# Substitutions in a minibinder against a putative pterin-4-alpha-carbinolamine dehydratase

The target is a putative bacterial pterin-4-alpha-carbinolamine dehydratase.

Target sequence: MQTEKYDQAQIQALLVELNQAHSGWHLEEGKITKQFVFADFVTAFGFMSMVALYAEKMDHHPEWFNVYSKVKVQLTTHDVSGISEKDVRLAKHMDACAASLTEA

Starting binder sequence: SNAAGGNSPAARARIVAIEQELRDDLALLEKYRAQIRRNFRRRNFRPGMSEGEFDATFQRLLRIIRAGPVRLARNHIAEVRAQ

Predicted structure:
Amino acid sequence: MQTEKYDQAQIQALLVELNQAHSGWHLEEGKITKQFVFADFVTAFGFMSMVALYAEKMDHHPEWFNVYSKVKVQLTTHDVSGISEKDVRLAKHMDACAASLTEA
Amino acid sequence: SNAAGGNSPAARARIVAIEQELRDDLALLEKYRAQIRRNFRRRNFRPGMSEGEFDATFQRLLRIIRAGPVRLARNHIAEVRAQ
């Protein structure tokens, strides 16, 4: 069964859903995008490490850029040249990881 | 007890699955631990930092990486038990 590409109405609905729990998700250049900001570099590196292990497990990886305490992520599914359920699943995990770092 | 919610056979099976997933996540961390340490050292070790200071900072990093999966598993199990 092939990965299914979301259409524009589906993308708008998923952004609403994602942003209900944790704000900051938006569409940028066709990719689901968010900038995470952490207290310091160690925390940002920890976030990226947690996400990298999950991404390896699900075989779906983000595009991201880190400067000190900031991590800008962009999610897309190359196989479908667009957005799929895999991007949403990874986005939710990233939000959960980031939330766990603010509750400690 | 014969509680209808969180002690049902289905709930207990779900909890076992969550616990297994946590063990797998922690095992994955251990598999990549050395690589994480090397990459972290490249980005975090600075002139004047002692090996002891680096080691303490790396232990803080490991606590961060472990705490997420543990907390998520605990919250998920609590949800299953409360259903």
């Amino acid at each position: 069964m092939q990965t299914e590409k979301y259409d524009q109405a589906q993308i708008q609905a998923l952004l609403v859903e994602l942003n209900q729990a944790h704000s900051g998700w938006h569409l940028e250049e066709g990719k689901i995008t968010k900038q995470f900001v952490f207290a310091d570099f160690v925390t940002a590196f920890g976030f990226m490490s947690m996400v990298a292990l999950y991404a390896e497990k699900m075989d779906h990886h983000p595009e991201w850029f880190n400067v000190y305490s900031k991590v800008k992520v962009q999610l897309t599914t190359h196989d479908v040249s667009g957005i799929s359920e895999k991007d949403v699943r990874l986005a939710k995990h990233m939000d959960a990881c980031a939330a766990s770092l603010t509750e400690a | 007890s014969n509680a209808a919610g969180g002690n049902s056979p289905a709930a207990r099976a779900r909890i076992v699955a969550i616990e297994q997933e946590l063990r797998d996540d922690l095992a994955l961390l251990e598999k990549y631990r050395a690589q994480i340490r090397r990459n972290f050292r490249r980005r975090n070790f600075r002139p004047g930092m002692s090996e002891g200071e680096f080691d303490a900072t790396f232990q803080r990093l490991l606590r961060i990486i472990r705490a997420g999966p543990v907390r998520l598993a605990r919250n998920h199990i609590a949800e299953v038990r409360a259903q």

Nothing here is measured: all structures and all effects on binding are a model's predictions.

## 1. Y32P/F40W

With Y32P/F40W, the design is expected to be a much weaker binder than the starting sequence, which remains the parent. In the parent's first helix, Y32 rests on target L53 and F40 sits against target F41, V42 and F45. The variant cannot be placed reliably on the target. Proline may disrupt the helix and tryptophan may be too bulky for its site, but their effects cannot be separated here.

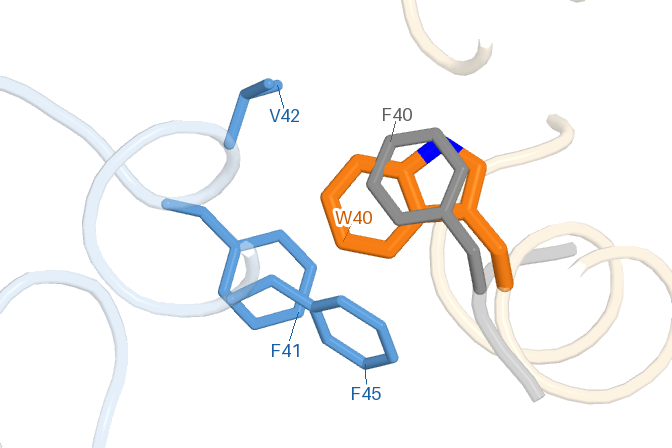
F40W beside target F41, V42 and F45, with the variant overlaid on the parent's pose, the old side chain in gray, the new one in orange and target residues in blue. Only one of the repeated predictions is pictured each time, with dashes for its possible hydrogen bonds; the text goes by what most predictions agree on, which may be fewer bonds.

## 2. L61S

L61S is predicted to be strongly deleterious. From the binder's second helix, L61 covers target V42 and F45, whereas the serine variant has no trustworthy bound arrangement. A small polar side chain probably leaves this hydrophobic surface poorly covered, while offering a hydroxyl that is costly to bury.

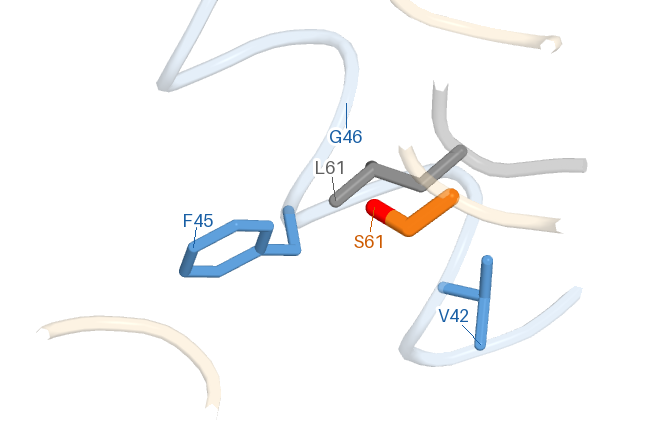
L61S with target V42, F45 and G46.

## 3. I36Y/N39L

The I36Y/N39L variant is expected to be a far weaker binder. Both positions lie in the binder's first helix and make only marginal contact in the parent, I36 with target F45 and S49, and N39 with target F45. The modelled complex is too uncertain to show what the new side chains do. Crowding is possible, but this pair alone does not show which substitution is responsible.

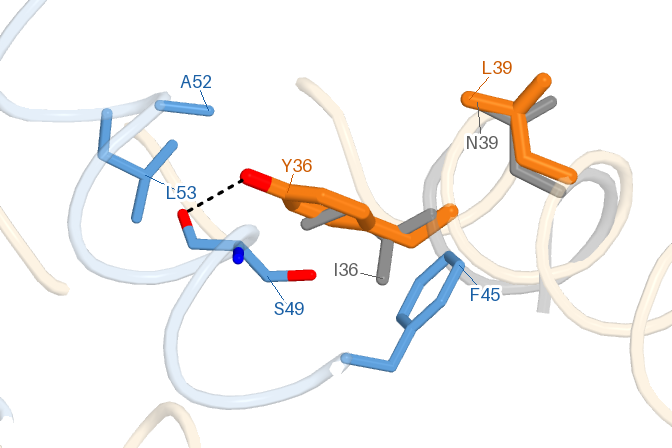
I36Y/N39L near target F45, S49, A52 and L53.

## 4. F40L

F40L is predicted to be deleterious. The parent's phenylalanine spans target F41, V42 and F45, while leucine keeps only the contact with F45. Being hydrophobic seems insufficient at this first-helix position: a broad, flat ring can probably cover the patch in a way that a smaller aliphatic group cannot.

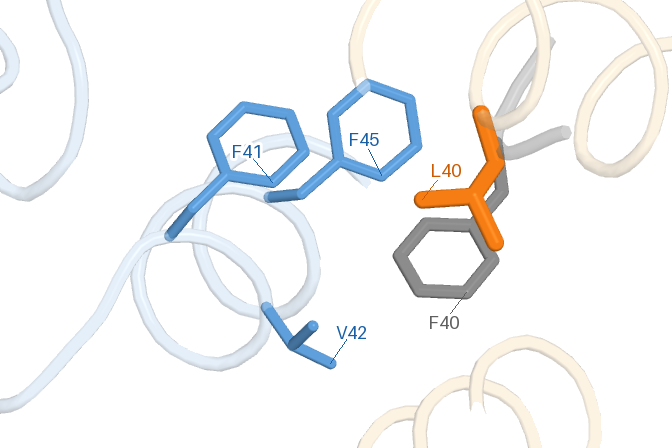
F40L against target F41, V42 and F45.

## 5. I36Y

On its own, I36Y is expected to give a much weaker binder. The parent's isoleucine only grazes target F45 and S49, yet with tyrosine no credible complex emerges. This substitution is enough to reproduce the outcome of variant 3, leaving the effect of N39L unknown. Light contact need not mean spare room, and the ring may crowd either the target or the binder's own fold.

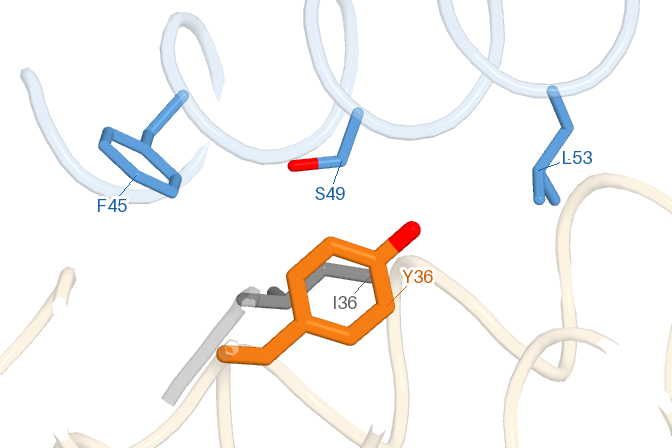
I36Y facing target F45, S49 and L53.

## 6. R43D

R43D is predicted to be highly deleterious. In the binder's first helix, R43 lies along target F41 and F45 and forms a hydrogen bond to N66 on a target strand. The variant's position on the target is unresolved. Aspartate is short, oppositely charged and normally unable to donate a side-chain hydrogen bond, so it probably replaces neither the packing nor the polar interaction.

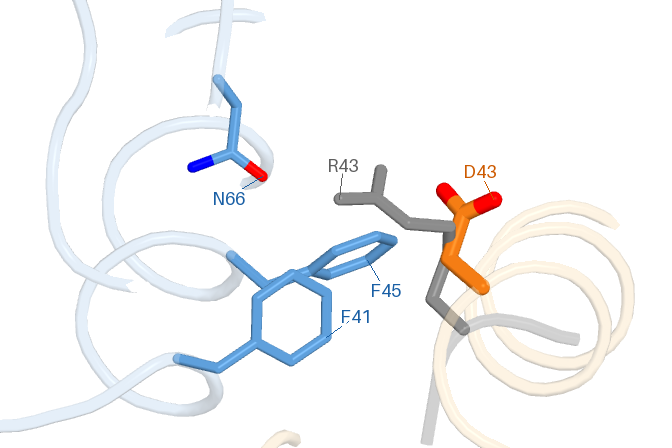
R43D with target F41, F45 and N66.

## 7. L28I

The L28I variant is expected to be a weaker binder. L28, in the binder's first helix, contacts target L53 and K57, but isoleucine reaches only L53. The side chains are isomers, which points to shape as the cause. Branching closer to the backbone may draw bulk away from the target lysine.

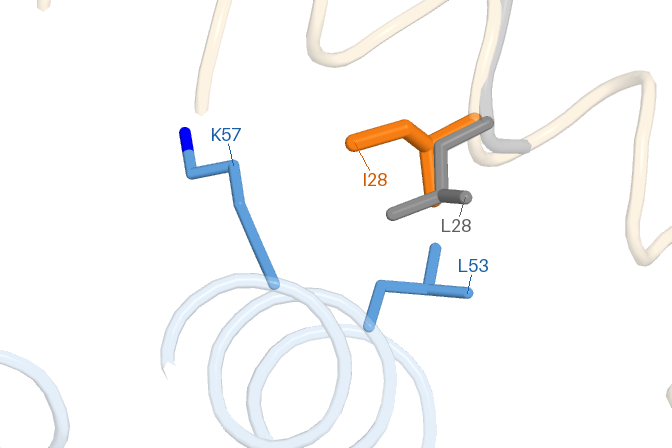
L28I beside target L53 and K57.

## 8. L61M

L61M is predicted to be deleterious. Methionine retains leucine's contacts with target V42 and F45 and adds target G46, while nearby binder I65 shifts from target S49 to G46. The longer, more flexible side chain may unsettle the local fit or cost more to hold in place. Touching more of the target brings no predicted advantage here.

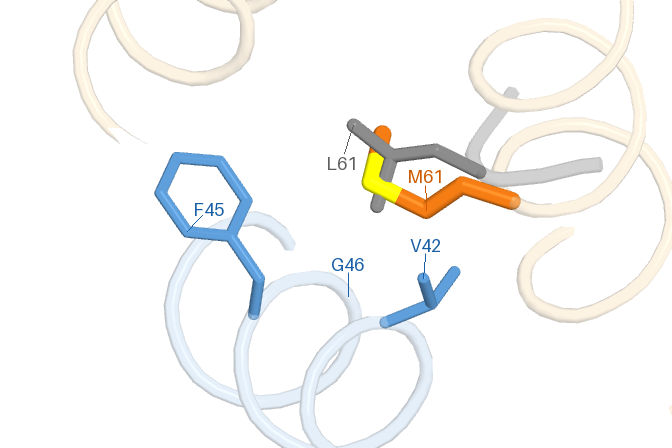
L61M against target V42, F45 and G46.

## 9. L29V/I65V

With L29V/I65V, the design is expected to be a stronger binder, and it becomes the parent. In the binder's first helix, V29 meets target L53 as leucine did. In the second, I65 sat against target S49, whereas V65 only brushes target G46, S49 and M50. Smaller side chains might let the helices settle more comfortably, but the contacts do not explain the gain, and neither substitution can be credited alone.

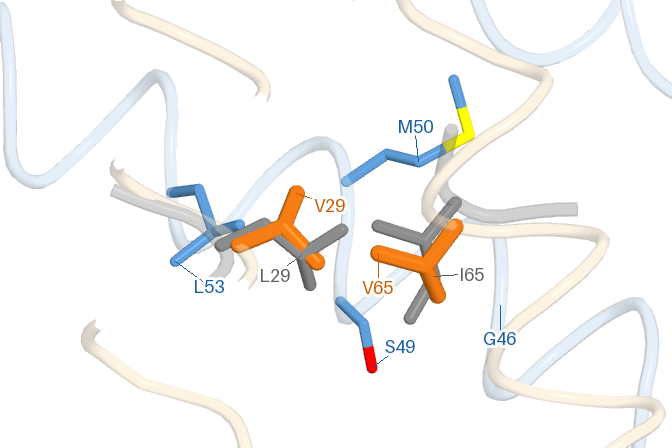
L29V/I65V with target G46, S49, M50 and L53.

## 10. F40Y

F40Y is predicted to be neutral, so the parent keeps F40. Tyrosine contacts target F41, V42 and F45 just as phenylalanine does. Together with F40L, this suggests that the six-membered aromatic ring is the useful feature, and that an added hydroxyl is tolerated without contributing much.

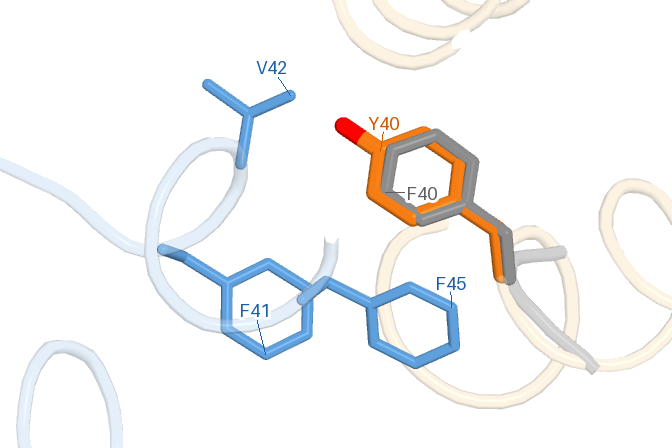
F40Y facing target F41, V42 and F45.

## 11. L61I

The L61I variant is expected to be a far weaker binder. Isoleucine still lies against target V42 and F45, and binder I64 gains a contact with target L101, so the contacts do not account for the large loss. As with methionine, a hydrophobic residue of similar size does not stand in for leucine, which suggests a strict requirement for shape.

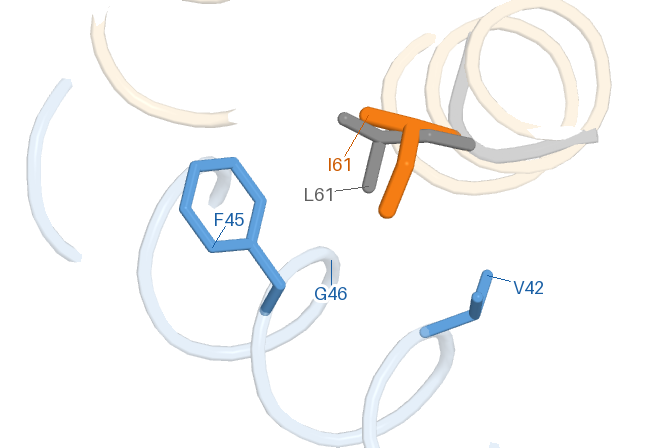
L61I near target V42, F45 and G46.

## 12. L61F

L61F is predicted to be strongly deleterious. Leucine's fit against target V42 and F45 gives way to a complex too uncertain to interpret. A rigid ring may be too large for the space against the target helix. Smaller, more flexible, differently branched and aromatic replacements all fall short of leucine in the predictions.

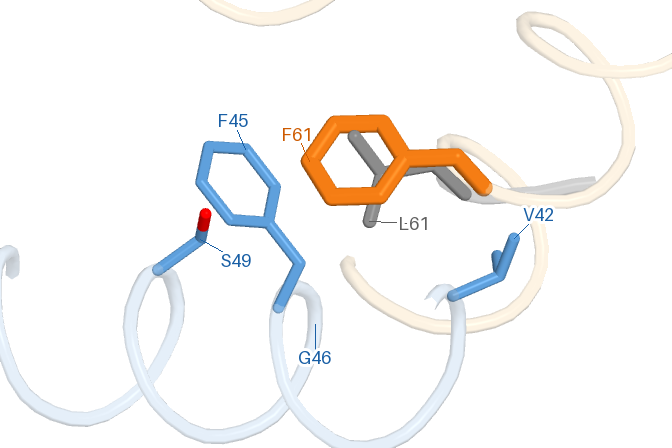
L61F with target V42, F45, G46 and S49.

## 13. R43Q

R43Q is expected to give a weaker binder. Glutamine stays against target F41 but loses arginine's contact with target F45 and its hydrogen bond to target N66. The penalty is milder than that of R43D on the earlier parent, consistent with a neutral side chain of intermediate length doing part of arginine's job.

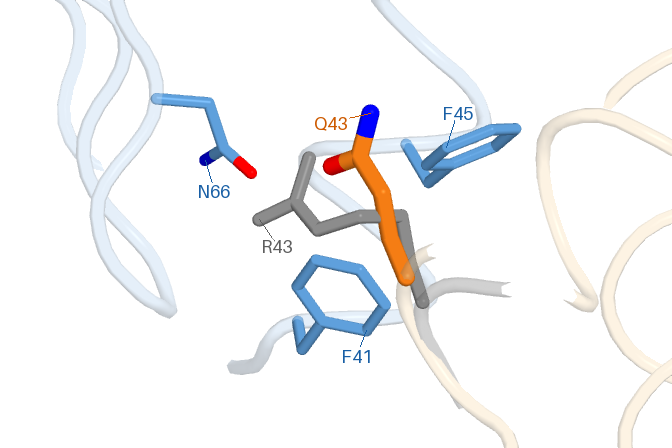
R43Q beside target F41, F45 and N66.

## 14. L28R/N39I

Together, L28R/N39I are predicted to be highly deleterious. Binder R28 keeps leucine's contact with target L53 and also meets target K57, bringing positive charges close together. Binder I39 settles onto target F45, which asparagine only skimmed. Elsewhere, binder I64 gains target L101 and binder R71 loses target E103. Charge repulsion is a plausible cause, although neither substitution is tested alone.

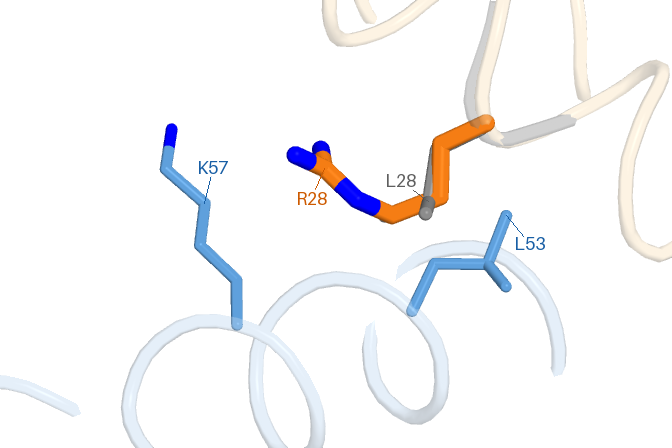
L28R next to target L53 and K57.

## 15. D25E

The D25E variant is expected to be a weaker binder. At this position in the binder's first helix, both aspartate and glutamate form a salt bridge with target K57, so the contacts leave the difference unexplained. Glutamate's extra rotatable bond may make the same pairing more costly to maintain.

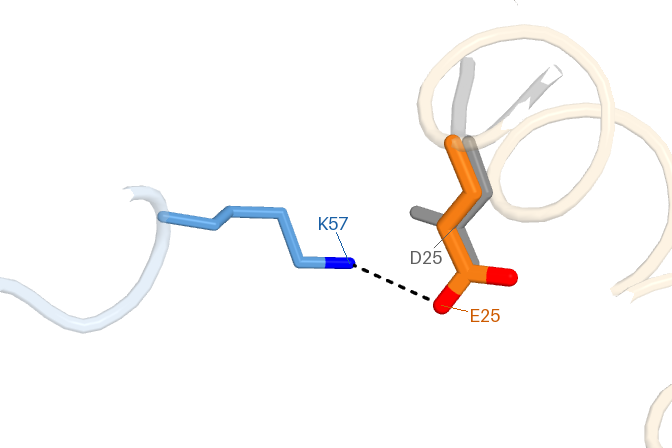
D25E with target K57.

## 16. N44A

N44A is predicted to be beneficial and joins L29V/I65V in the parent. N44, in the binder's first helix, rests on target F41, while alanine hardly reaches it. Binder R71 also loses its contact with target E103, so added packing is not the explanation. Alanine favors a helix more than asparagine does, and it may also avoid the cost of holding a polar amide against a hydrophobic ring.

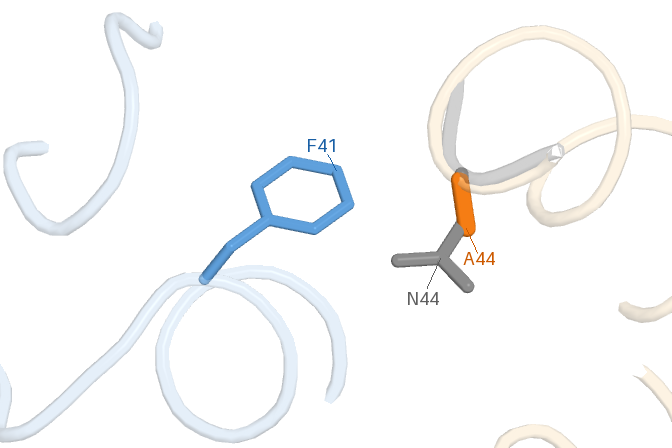
N44A beside target F41.

## 17. P69F

With P69F, the design is expected to be a stronger binder, and the substitution is carried into the parent. Proline in the binder's second helix scarcely meets target M50, whereas phenylalanine lies against target M50 and L53. Binder V65 now contacts target G46, and the backbone of binder G68 forms a hydrogen bond to target S100. In exchange, binder V29 eases away from target L53 and binder I64 from target G46. The gain may come from covering hydrophobic surface, from restoring a backbone NH to the helix, or from both.

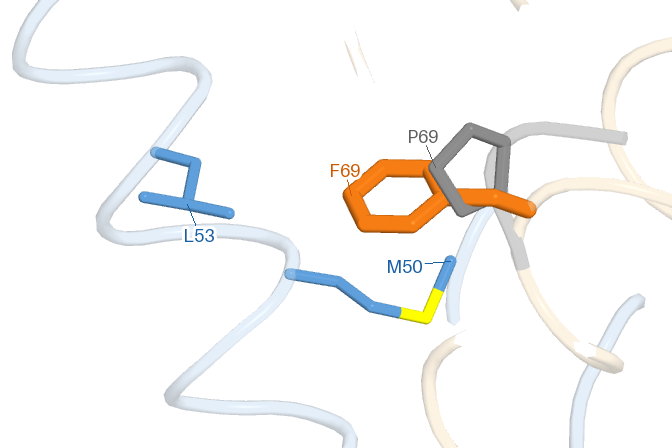
P69F facing target M50 and L53.

## 18. G68Y

G68Y is predicted to be strongly deleterious. In place of glycine's backbone hydrogen bond to target S100, tyrosine presses against target M50, H93, C97 and S100. Binder V65 gains target M50, but binder I64, F69 and L72 lose target V42, M50 and A96, respectively. The ring probably acts as a wedge, making its own contacts while displacing other parts of the binder's second helix.

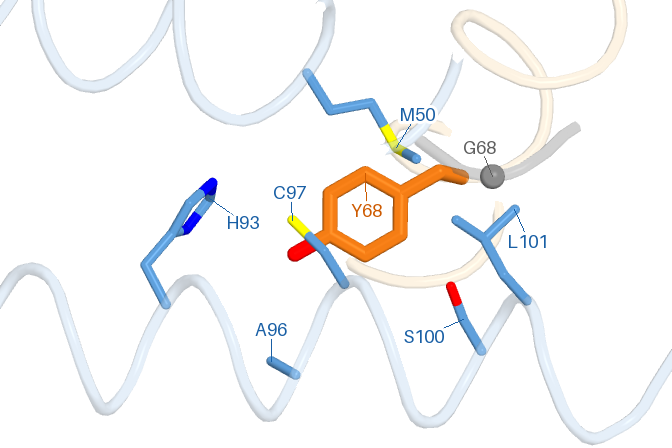
G68Y among target M50, H93, A96, C97, S100 and L101.

## 19. V29L

V29L, a return to the starting residue, is predicted to be neutral, and the parent keeps V29. Leucine restores packing against target L53, which valine now only brushes, while binder I64 loses target V42. Either residue appears acceptable at position 29. This hints that I65V mattered more in variant 9, though the parent has changed since then.

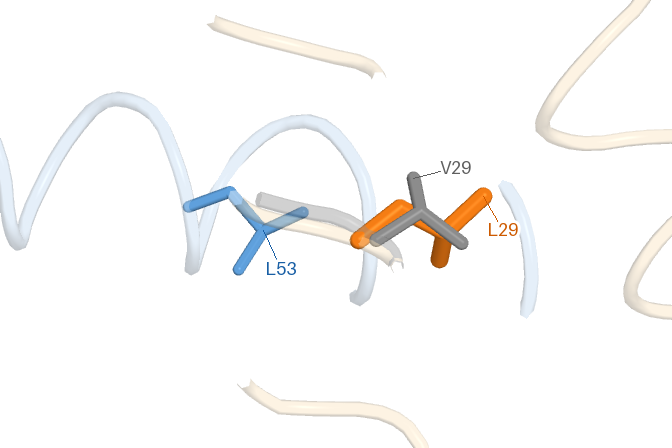
V29L with target L53.

## Final design and what the target wants

The best design is variant 17, which carries L29V/N44A/I65V/P69F. It is expected to be a much stronger binder than the starting sequence, and its interface is modelled with confidence.

Final binder sequence: SNAAGGNSPAARARIVAIEQELRDDLALVEKYRAQIRRNFRRRAFRPGMSEGEFDATFQRLLRIVRAGFVRLARNHIAEVRAQ

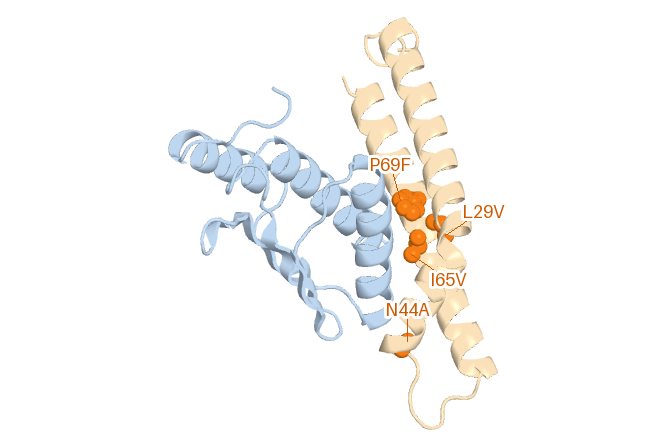
The whole final complex, with the target in pale blue, the binder in pale orange and the side chains of L29V/N44A/I65V/P69F as orange spheres.

At the hydrophobic patch formed by target F41, V42 and F45, the predictions favor closely matched shapes: phenylalanine or tyrosine at binder position 40, leucine at 61, and arginine at 43, which also reaches target N66. Alanine is preferred to asparagine at binder position 44. Binder R60 and I64 also cover target V42, with R60 forming a salt bridge to target D40, but neither is varied here.

Around target M50, L53 and K57, the predictions favor phenylalanine over proline at binder position 69, leucine at 28, and aspartate at 25 to pair with the lysine. Binder Y32 supplies further packing on target L53, and position 29 accepts valine or leucine. Valine suits binder position 65, opposite target G46, although the evidence comes from a paired substitution. Glycine at binder position 68 lets the backbone approach target S100, with binder R71 also on S100 and binder L72 on target A96 and C97.

The predictions disfavor tyrosine at binder positions 36 and 68, shorter side chains at 43, loss of the ring at 40, and even conservative substitutions at 25, 28 and 61. Proline at binder position 32, tryptophan at 40 and a positive charge beside target K57 are also suspect, though each appears only alongside another substitution. Overall, the modelled interface rewards side chains that fit the available space and suit a helix more consistently than it rewards extra contacts.